# A nanobody against a DUF2116 family Zn-ribbon protein

Target, a DUF2116 family Zn-ribbon domain-containing protein from Bacteroidota (possibly a single domain): MILKTNDMIHEDCMQCGARLLGRSDKKFCDDGCRNSYHNKRNSNASRVARPVHRNLRLNYTVLSEMIDSGHDQAVLEELTLYGFTEEYHTSSYVNDEGNLVKNVYDVQYRIVKKGRIQFRRISGKRKD

Starting nanobody: EVQLVESGGGLVQPGGSLRLSCAASGFIFRQYFMAWFRQAPGKEREFVAESRLFGKVKYGASVVGRFTMSRDDSKNTVYLQMNSLRAEDTAVYYCAALEYTYGDGEYAYWGQGTLVTVSS

Backbone model:
Amino acid sequence: MILKTNDMIHEDCMQCGARLLGRSDKKFCDDGCRNSYHNKRNSNASRVARPVHRNLRLNYTVLSEMIDSGHDQAVLEELTLYGFTEEYHTSSYVNDEGNLVKNVYDVQYRIVKKGRIQFRRISGKRKD
Amino acid sequence: EVQLVESGGGLVQPGGSLRLSCAASGFIFRQYFMAWFRQAPGKEREFVAESRLFGKVKYGASVVGRFTMSRDDSKNTVYLQMNSLRAEDTAVYYCAALEYTYGDGEYAYWGQGTLVTVSS
Repeated sequence: MILKTNDMIHEDCMQCGARLLGRSDKKFCDDGCRNSYHNKRNSNASRVARPVHRNLRLNYTVLSEMIDSGHDQAVLEELTLYGFTEEYHTSSYVNDEGNLVKNVYDVQYRIVKKGRIQFRRISGKRKD
Repeated sequence: EVQLVESGGGLVQPGGSLRLSCAASGFIFRQYFMAWFRQAPGKEREFVAESRLFGKVKYGASVVGRFTMSRDDSKNTVYLQMNSLRAEDTAVYYCAALEYTYGDGEYAYWGQGTLVTVSS
């Protein structure tokens, strides 16, 4: 029984173009061709993106741990000791009061007066 | 270079108490979850406790209620207070560190271990 792993069936190596022998779900000649193909897809954009993804995850973890401990605010400077970096967020908007509000995935935060940060978990899925 | 150095292991009678320490260096301590694991001869490594952020600690089922983990960020040190010790607690105890991110469950750094023997 031949299994298909995605929407395409490949008869030629996706990296070098050589005719593939063996299973019909085979995509590469060997590990070398597979690794080369995937390394090419790990482009400069991926290299640039990795630090951003790490900082987003760190921010999310720090705020999530605070929320899970029953807190909804903190001194911003204190959170930076744990790796929080204000500039890393997934979205932002200005609310009806004119305040900049930022989101890291399902956690919302904003900087308030006296160097404090307020945060909460956004419940439910965004509908629109 | 990263170092985790456990201390405080030794011989203790059943029902006794012992306090382990782990001094950390070479990374930003506040940015890591810290944990204790143990391994008895011929057995798989067992989770003991994990100090997360802001005072939260998770415990393994076999030690909950008897062991207390604490963390001092100012000294880059974690502790394990072990009370009501039993022969089955005999093991090499390891300190471990995990950079906290969602989706990454592997501890990156490990200490050399400190032996705890519970024997009458």

The site was largely helical, with target Arg54 and Arg57 at one end, Leu58, Thr61 and Val62 in the middle, then Glu65, Met66, Asp68 and Ser69, and Leu81 and Tyr82 alongside. Numbering is sequential along each chain, and every substitution was made in the nanobody. All structures and changes in binding described here were computed, not measured.

## CDR1 and the aromatic side chains

Round 1 tested Arg30→Leu/Gln31→Leu, and predicted binding was essentially unaffected. The pose shifted, but Leu30 lay against target Leu81 and Tyr82 as arginine had, while Leu31 pressed on the Tyr82 that glutamine had only grazed. The starting design remained the current lead.

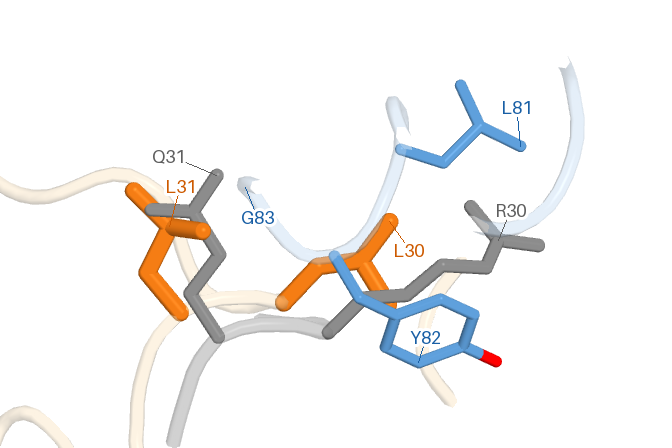
Arg30→Leu/Gln31→Leu near target Leu81 and Tyr82, with old side chains gray, new ones orange and target residues blue. Dashes in these pictures mark polar contacts in a single prediction; the discussion ignores those that don't recur across predictions.

With Phe54→Tyr/Tyr102→Ile in round 2, modelled binding held steady. Tyr54 kept phenylalanine's contacts with target Glu65, Met66 and Tyr82, added Val62 and Leu79, and hydrogen-bonded to the Val62 backbone. Position 102 left target Tyr60 and merely brushed Arg57. Gains and losses may have cancelled, and neither substitution was kept.

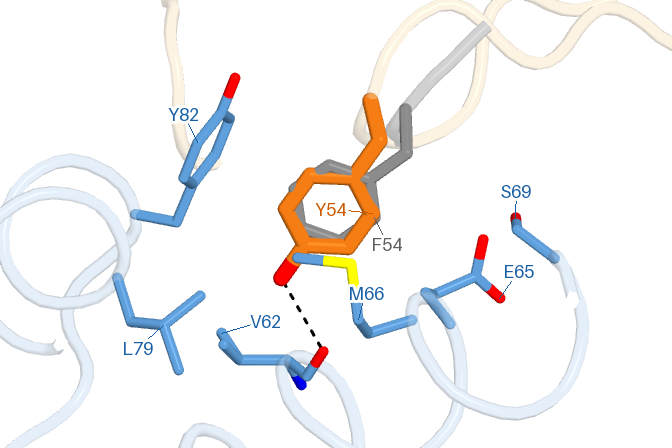
Phe54→Tyr among target Val62, Glu65, Met66, Leu79 and Tyr82.

## CDR2 and CDR3 along the helix

When it came to Phe54→Leu/Lys56→Leu in round 3, predicted binding got worse. The pair removed the ring on target Met66 and Tyr82 and a positive charge near Asp68. No reliable pose emerged to show which mattered, and both were dropped.

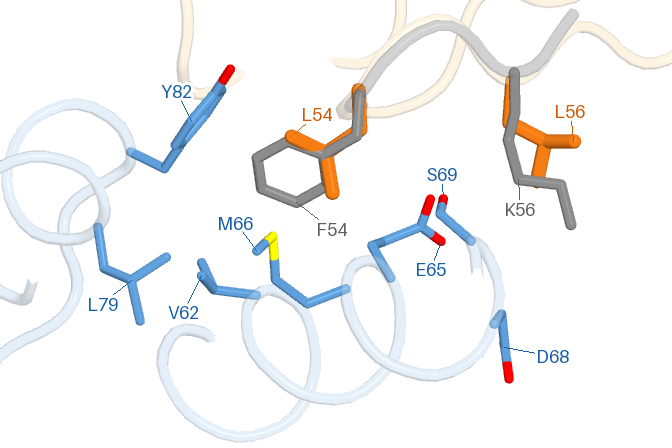
Phe54→Leu/Lys56→Leu with target Glu65, Met66, Asp68 and Tyr82.

The expected effect of Lys56→Arg/Tyr100→Met on affinity, in round 4, was beneficial. Lysine had hardly reached target Asp68 and Ser69, whereas arginine, with its broad charged tip, lay against both and formed a salt bridge with Glu65. Met100 kept target Leu58 and Thr61 but gave up tyrosine's contact with Val62 and hydrogen bond to the Tyr82 backbone. Binder Gln31, Phe33 and Leu53 also gained contacts. This pair became the current lead.

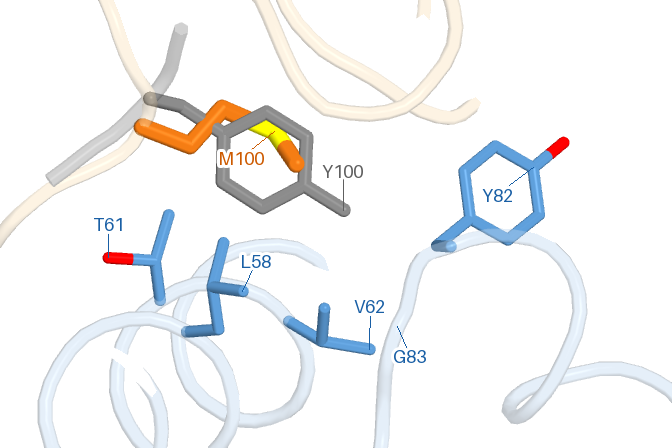
Tyr100→Met beside target Leu58, Thr61, Val62 and Tyr82.

In round 5, Arg30→Phe/Arg56→Phe read as a probable loss in affinity. Phe30 lost hold of target Leu81 and Tyr82. Phe56 touched only Ser69 and, being uncharged, could not replace the salt bridge to Glu65. Either loss could have contributed, and both arginines stayed.

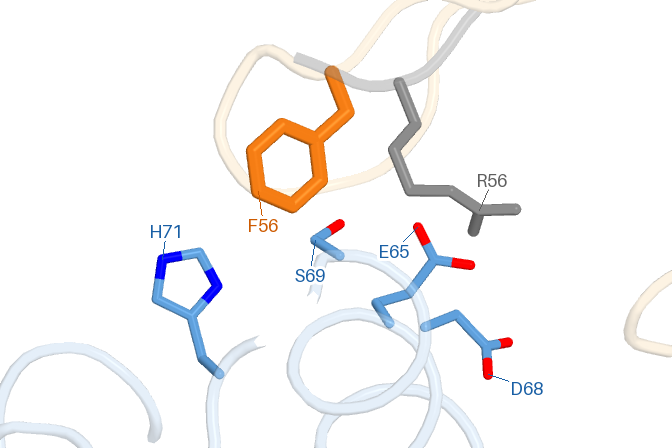
Arg56→Phe near target Glu65, Asp68 and Ser69.

Met100→Leu/Tyr102→Met, in round 6, left the nanobody binding more tightly in the model. Leu100 let go of target Leu58 but stayed on Thr61, adding a backbone hydrogen bond to it. Met102 took over tyrosine's contact with target Tyr60. The new bond may have helped, although binder Gln31 lost its links to target Arg54 and Leu58. Both substitutions entered the current lead.

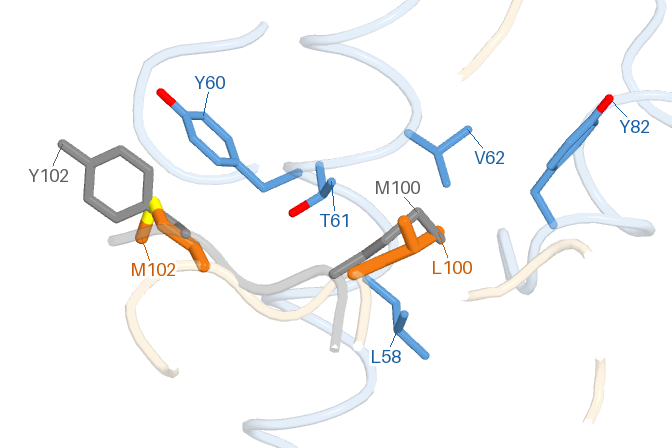
Met100→Leu/Tyr102→Met with target Leu58, Tyr60 and Thr61.

## Charged and nonpolar contacts

Under Arg52→Ile/Glu99→Asp in round 7, predicted binding suffered badly. Binder Arg52 had formed a salt bridge with target Glu65, and binder Glu99 with target Arg54. Isoleucine has no charge and aspartate has less reach, so both bridges were at risk, but no dependable pose was found. The pair was discarded.

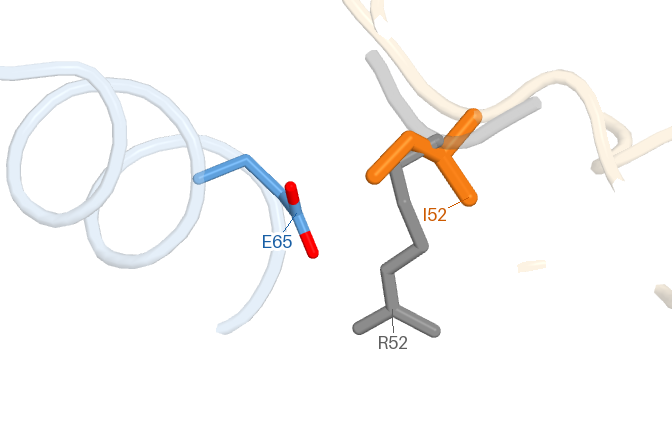
Arg52→Ile beside target Glu65.

Introducing Phe54→Leu/Thr101→Met in round 8 gave much looser modelled binding. Leu54 kept target Met66 and reached Ser69 but lost Glu65 and Tyr82. Met101 traded threonine's packing on target Arg57 for a backbone hydrogen bond to it and contacts with Arg54 and Leu58. Since both designs with Leu54 had lost ground, the missing ring was the likelier cause. Neither substitution was retained.

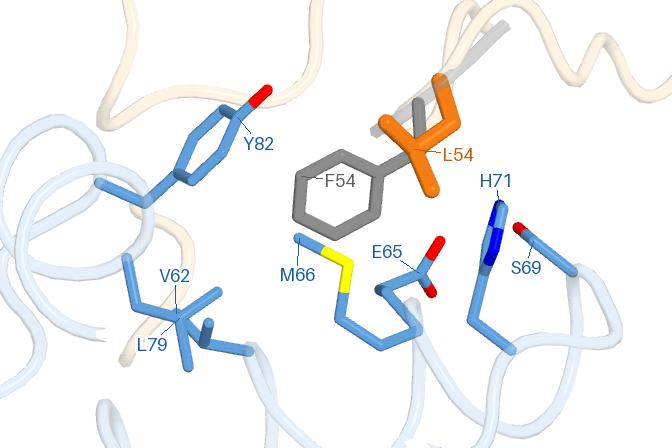
Phe54→Leu with target Glu65, Met66, Ser69 and Tyr82.

With Gln31→Gly/Phe33→Ile in round 9, computed binding got far worse. Gln31 had rested on target Tyr82, and Phe33 on Thr61 and Glu65. Neither smaller replacement kept a stable contact, probably for lack of reach, and the current lead stood.

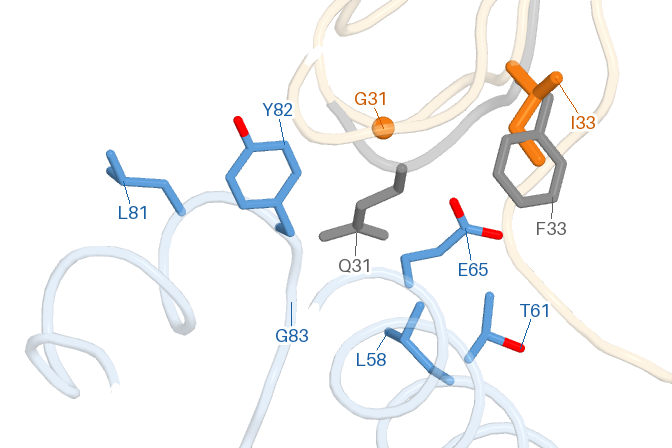
Gln31→Gly/Phe33→Ile facing target Thr61, Glu65 and Tyr82.

For Arg30→Leu/Asp104→Pro in round 10, no real effect on affinity was expected. Leucine again matched arginine against target Leu81 and Tyr82, suggesting that aliphatic carbons mattered more than charge there. Position 104 had no lasting target contact before or after. The pair was not adopted.

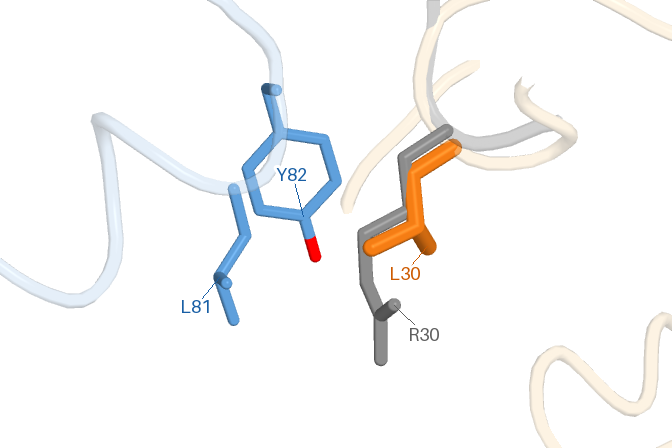
Arg30→Leu against target Leu81 and Tyr82.

## The surface around Thr61 and Tyr82

In round 11, Arg56→Lys/Leu100→Tyr pointed to a large loss in predicted affinity. Both positions had reverted to their starting residues. Lys56 only skimmed target Glu65, Asp68 and Ser69, with no salt bridge despite its charge. Tyr100 regained target Val62 and the bond to the Tyr82 backbone but lacked leucine's backbone bond to Thr61. Arg56 and Leu100 were kept.

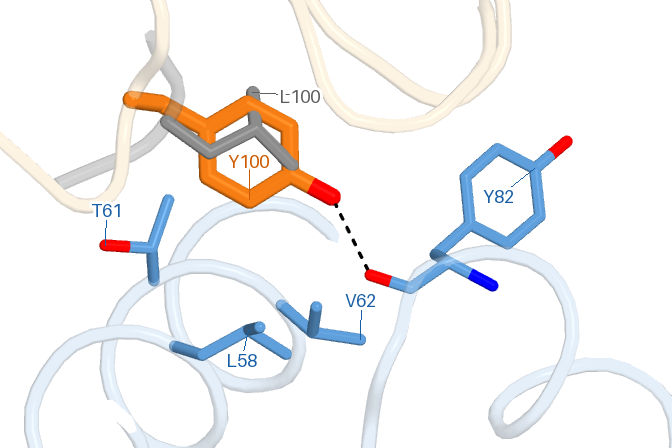
Leu100→Tyr near target Thr61, Val62 and Tyr82, with the old binder laid onto the new pose.

Gln31→Phe/Thr101→Asn, in round 12, left the nanobody binding about as tightly in the model. Phe31 sat on target Tyr82 as glutamine had. Asn101 made the same contacts as Met101 earlier, while binder Leu100 exchanged packing on target Thr61 for Tyr82. The rearrangement brought no net benefit and was not carried forward.

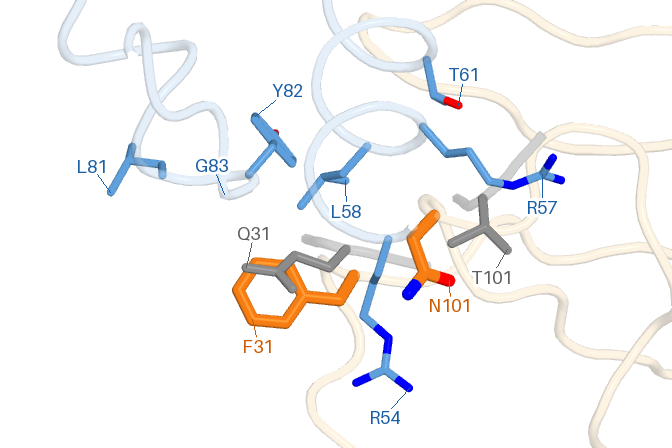
Gln31→Phe/Thr101→Asn with target Arg54, Arg57, Leu58 and Tyr82.

As for Phe54→Tyr/Leu100→Asp in round 13, predicted binding suffered heavily. Tyr54 kept phenylalanine's contacts and again bonded to the target Val62 backbone. Asp100 left target Thr61 for a salt bridge with Arg57, the pose shifted, and binder Arg56 came off Asp68 and Ser69. Because Tyr54 had been tolerated in round 2, aspartate was the stronger suspect. Both were dropped.

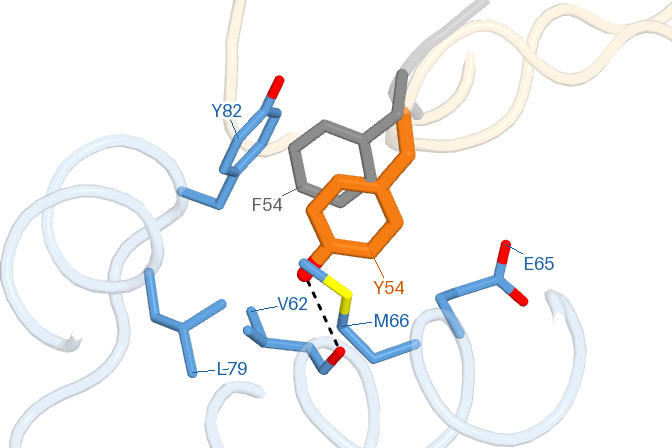
Phe54→Tyr near target Val62, Glu65, Met66 and Tyr82, with the old binder laid onto the new pose.

## CDR3 near Arg57, and the residues facing Glu65

Introducing Thr101→Ser/Met102→Ser in round 14 gave tighter predicted binding. Ser101 replaced threonine's packing on target Arg57 with a backbone hydrogen bond and touched Arg54 and Leu58. Ser102 left target Tyr60 and just brushed Arg57, and binder Glu99 lost its salt bridge. Methionine and asparagine had made the same contacts at 101, so contacts alone did not explain the gain. The two serines joined the current lead.

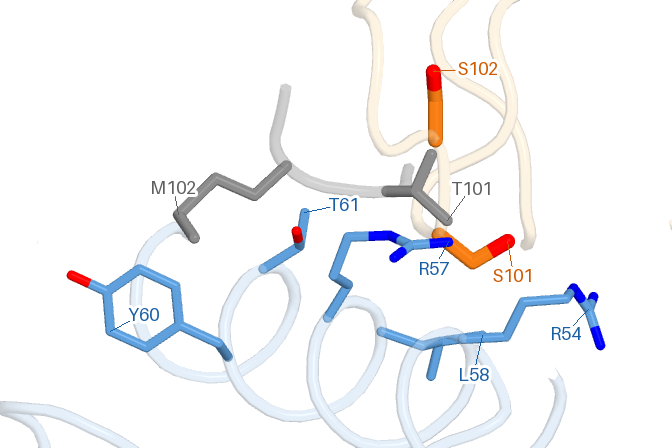
Thr101→Ser/Met102→Ser with target Arg54, Arg57, Leu58 and Tyr60.

When it came to Phe33→Asp/Ser102→Trp in round 15, modelled binding got much worse. No trustworthy pose was obtained. An aspartate replacing the ring beside target Glu65 might have been repelled, though the bulk of tryptophan near Arg57 could also have interfered. Neither was kept.

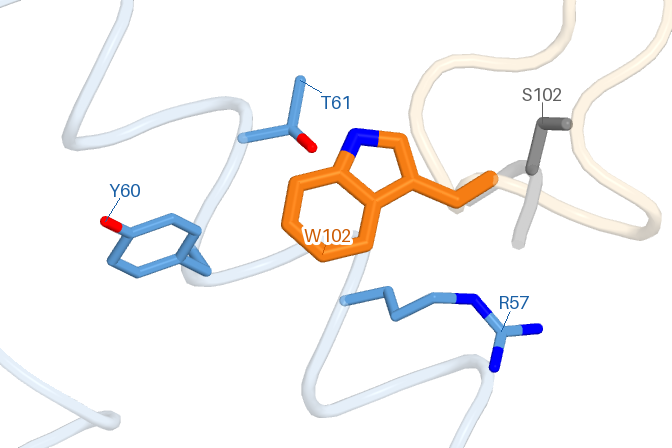
Ser102→Trp near target Arg57, Tyr60 and Thr61, with the variant laid onto the earlier design's pose.

The expected effect of Phe33→Leu/Gly103→Arg, in round 16, was strongly detrimental. Leu33 lost target Thr61 and Glu65, as isoleucine had, suggesting that hydrophobicity could not substitute for the ring. Arg103 pressed against target Arg57, which glycine had scarcely touched, bringing like charges together. The current lead was unchanged.

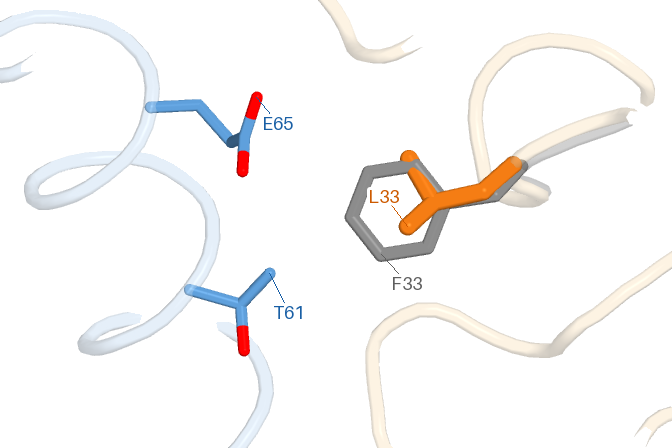
Phe33→Leu facing target Thr61 and Glu65.

In round 17, Arg52→Pro/Phe54→Trp read as a steep loss in computed affinity. Trp54 added target Val62, Leu79 and a backbone hydrogen bond with Ser69 to phenylalanine's contacts. However, Pro52 hardly reached target Glu65, and binder Arg56 also lost its hold. The broken salt bridges probably outweighed the extra packing, and the pair was set aside.

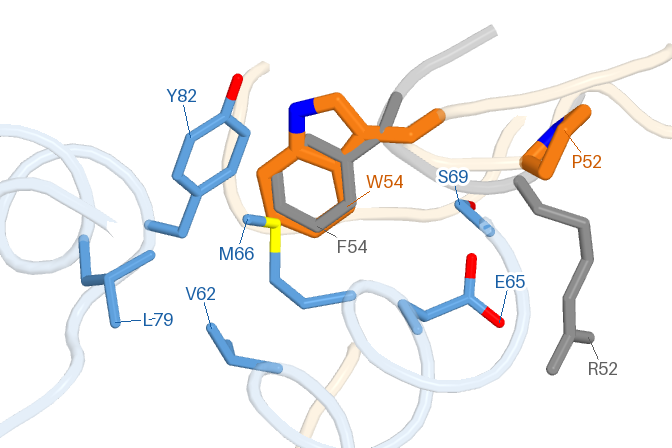
Arg52→Pro/Phe54→Trp with target Val62, Glu65, Met66, Ser69 and Leu79.

Arg56→Lys/Leu100→Phe, in round 18, left the nanobody binding far less tightly in the model. Phe100 preserved leucine's contacts with target Thr61 and added Val62 and Tyr82. Lys56 again made no salt bridge and only grazed target Asp68. That implicated lysine, although it had returned with an aromatic at 100 both times. Neither substitution was kept.

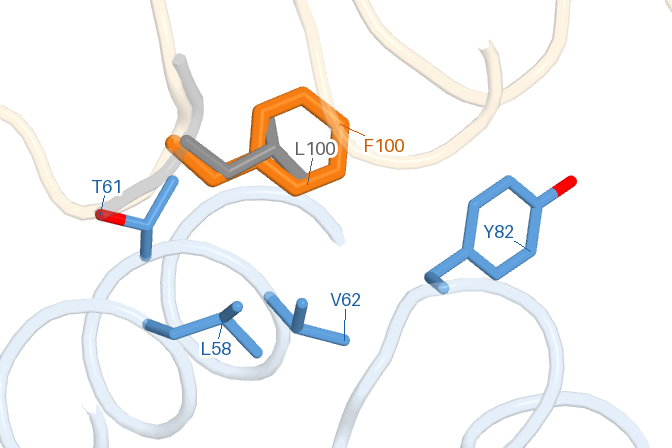
Leu100→Phe beside target Thr61, Val62 and Tyr82.

## What the target asks of a binder

The best design came from round 14 and carried Lys56→Arg/Tyr100→Leu/Thr101→Ser/Tyr102→Ser. It was predicted to bind far better than the start, with a confidently modelled interface.

Its sequence: EVQLVESGGGLVQPGGSLRLSCAASGFIFRQYFMAWFRQAPGKEREFVAESRLFGRVKYGASVVGRFTMSRDDSKNTVYLQMNSLRAEDTAVYYCAALELSSGDGEYAYWGQGTLVTVSS

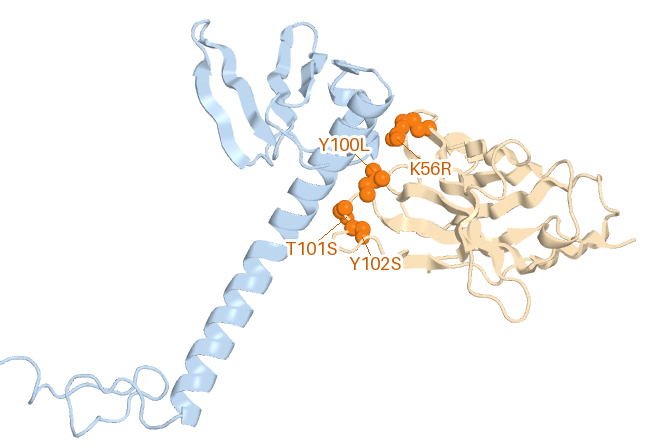
The final complex, target pale blue and binder pale orange, with side chains that differ from the start as orange spheres.

Substitutions always came in pairs, so single-position preferences remained inferences. The predictions favored arginines at binder positions 52 and 56, both bridging to target Glu65. They favored phenylalanine at 33, over target Thr61 and Glu65, and phenylalanine or possibly tyrosine at 54, against Met66 and Tyr82. In CDR3 they favored leucine at 100, on target Thr61, followed by small serines at 101 and 102. Near target Leu81 and Tyr82 there was more latitude: position 30 accepted arginine or leucine, and 31 glutamine, leucine or phenylalanine.

The predictions argued against removing the rings at 33 or 54, replacing either arginine at target Glu65 (even with lysine at 56), and putting aspartate at 100. Extra contacts elsewhere did not make up for those changes.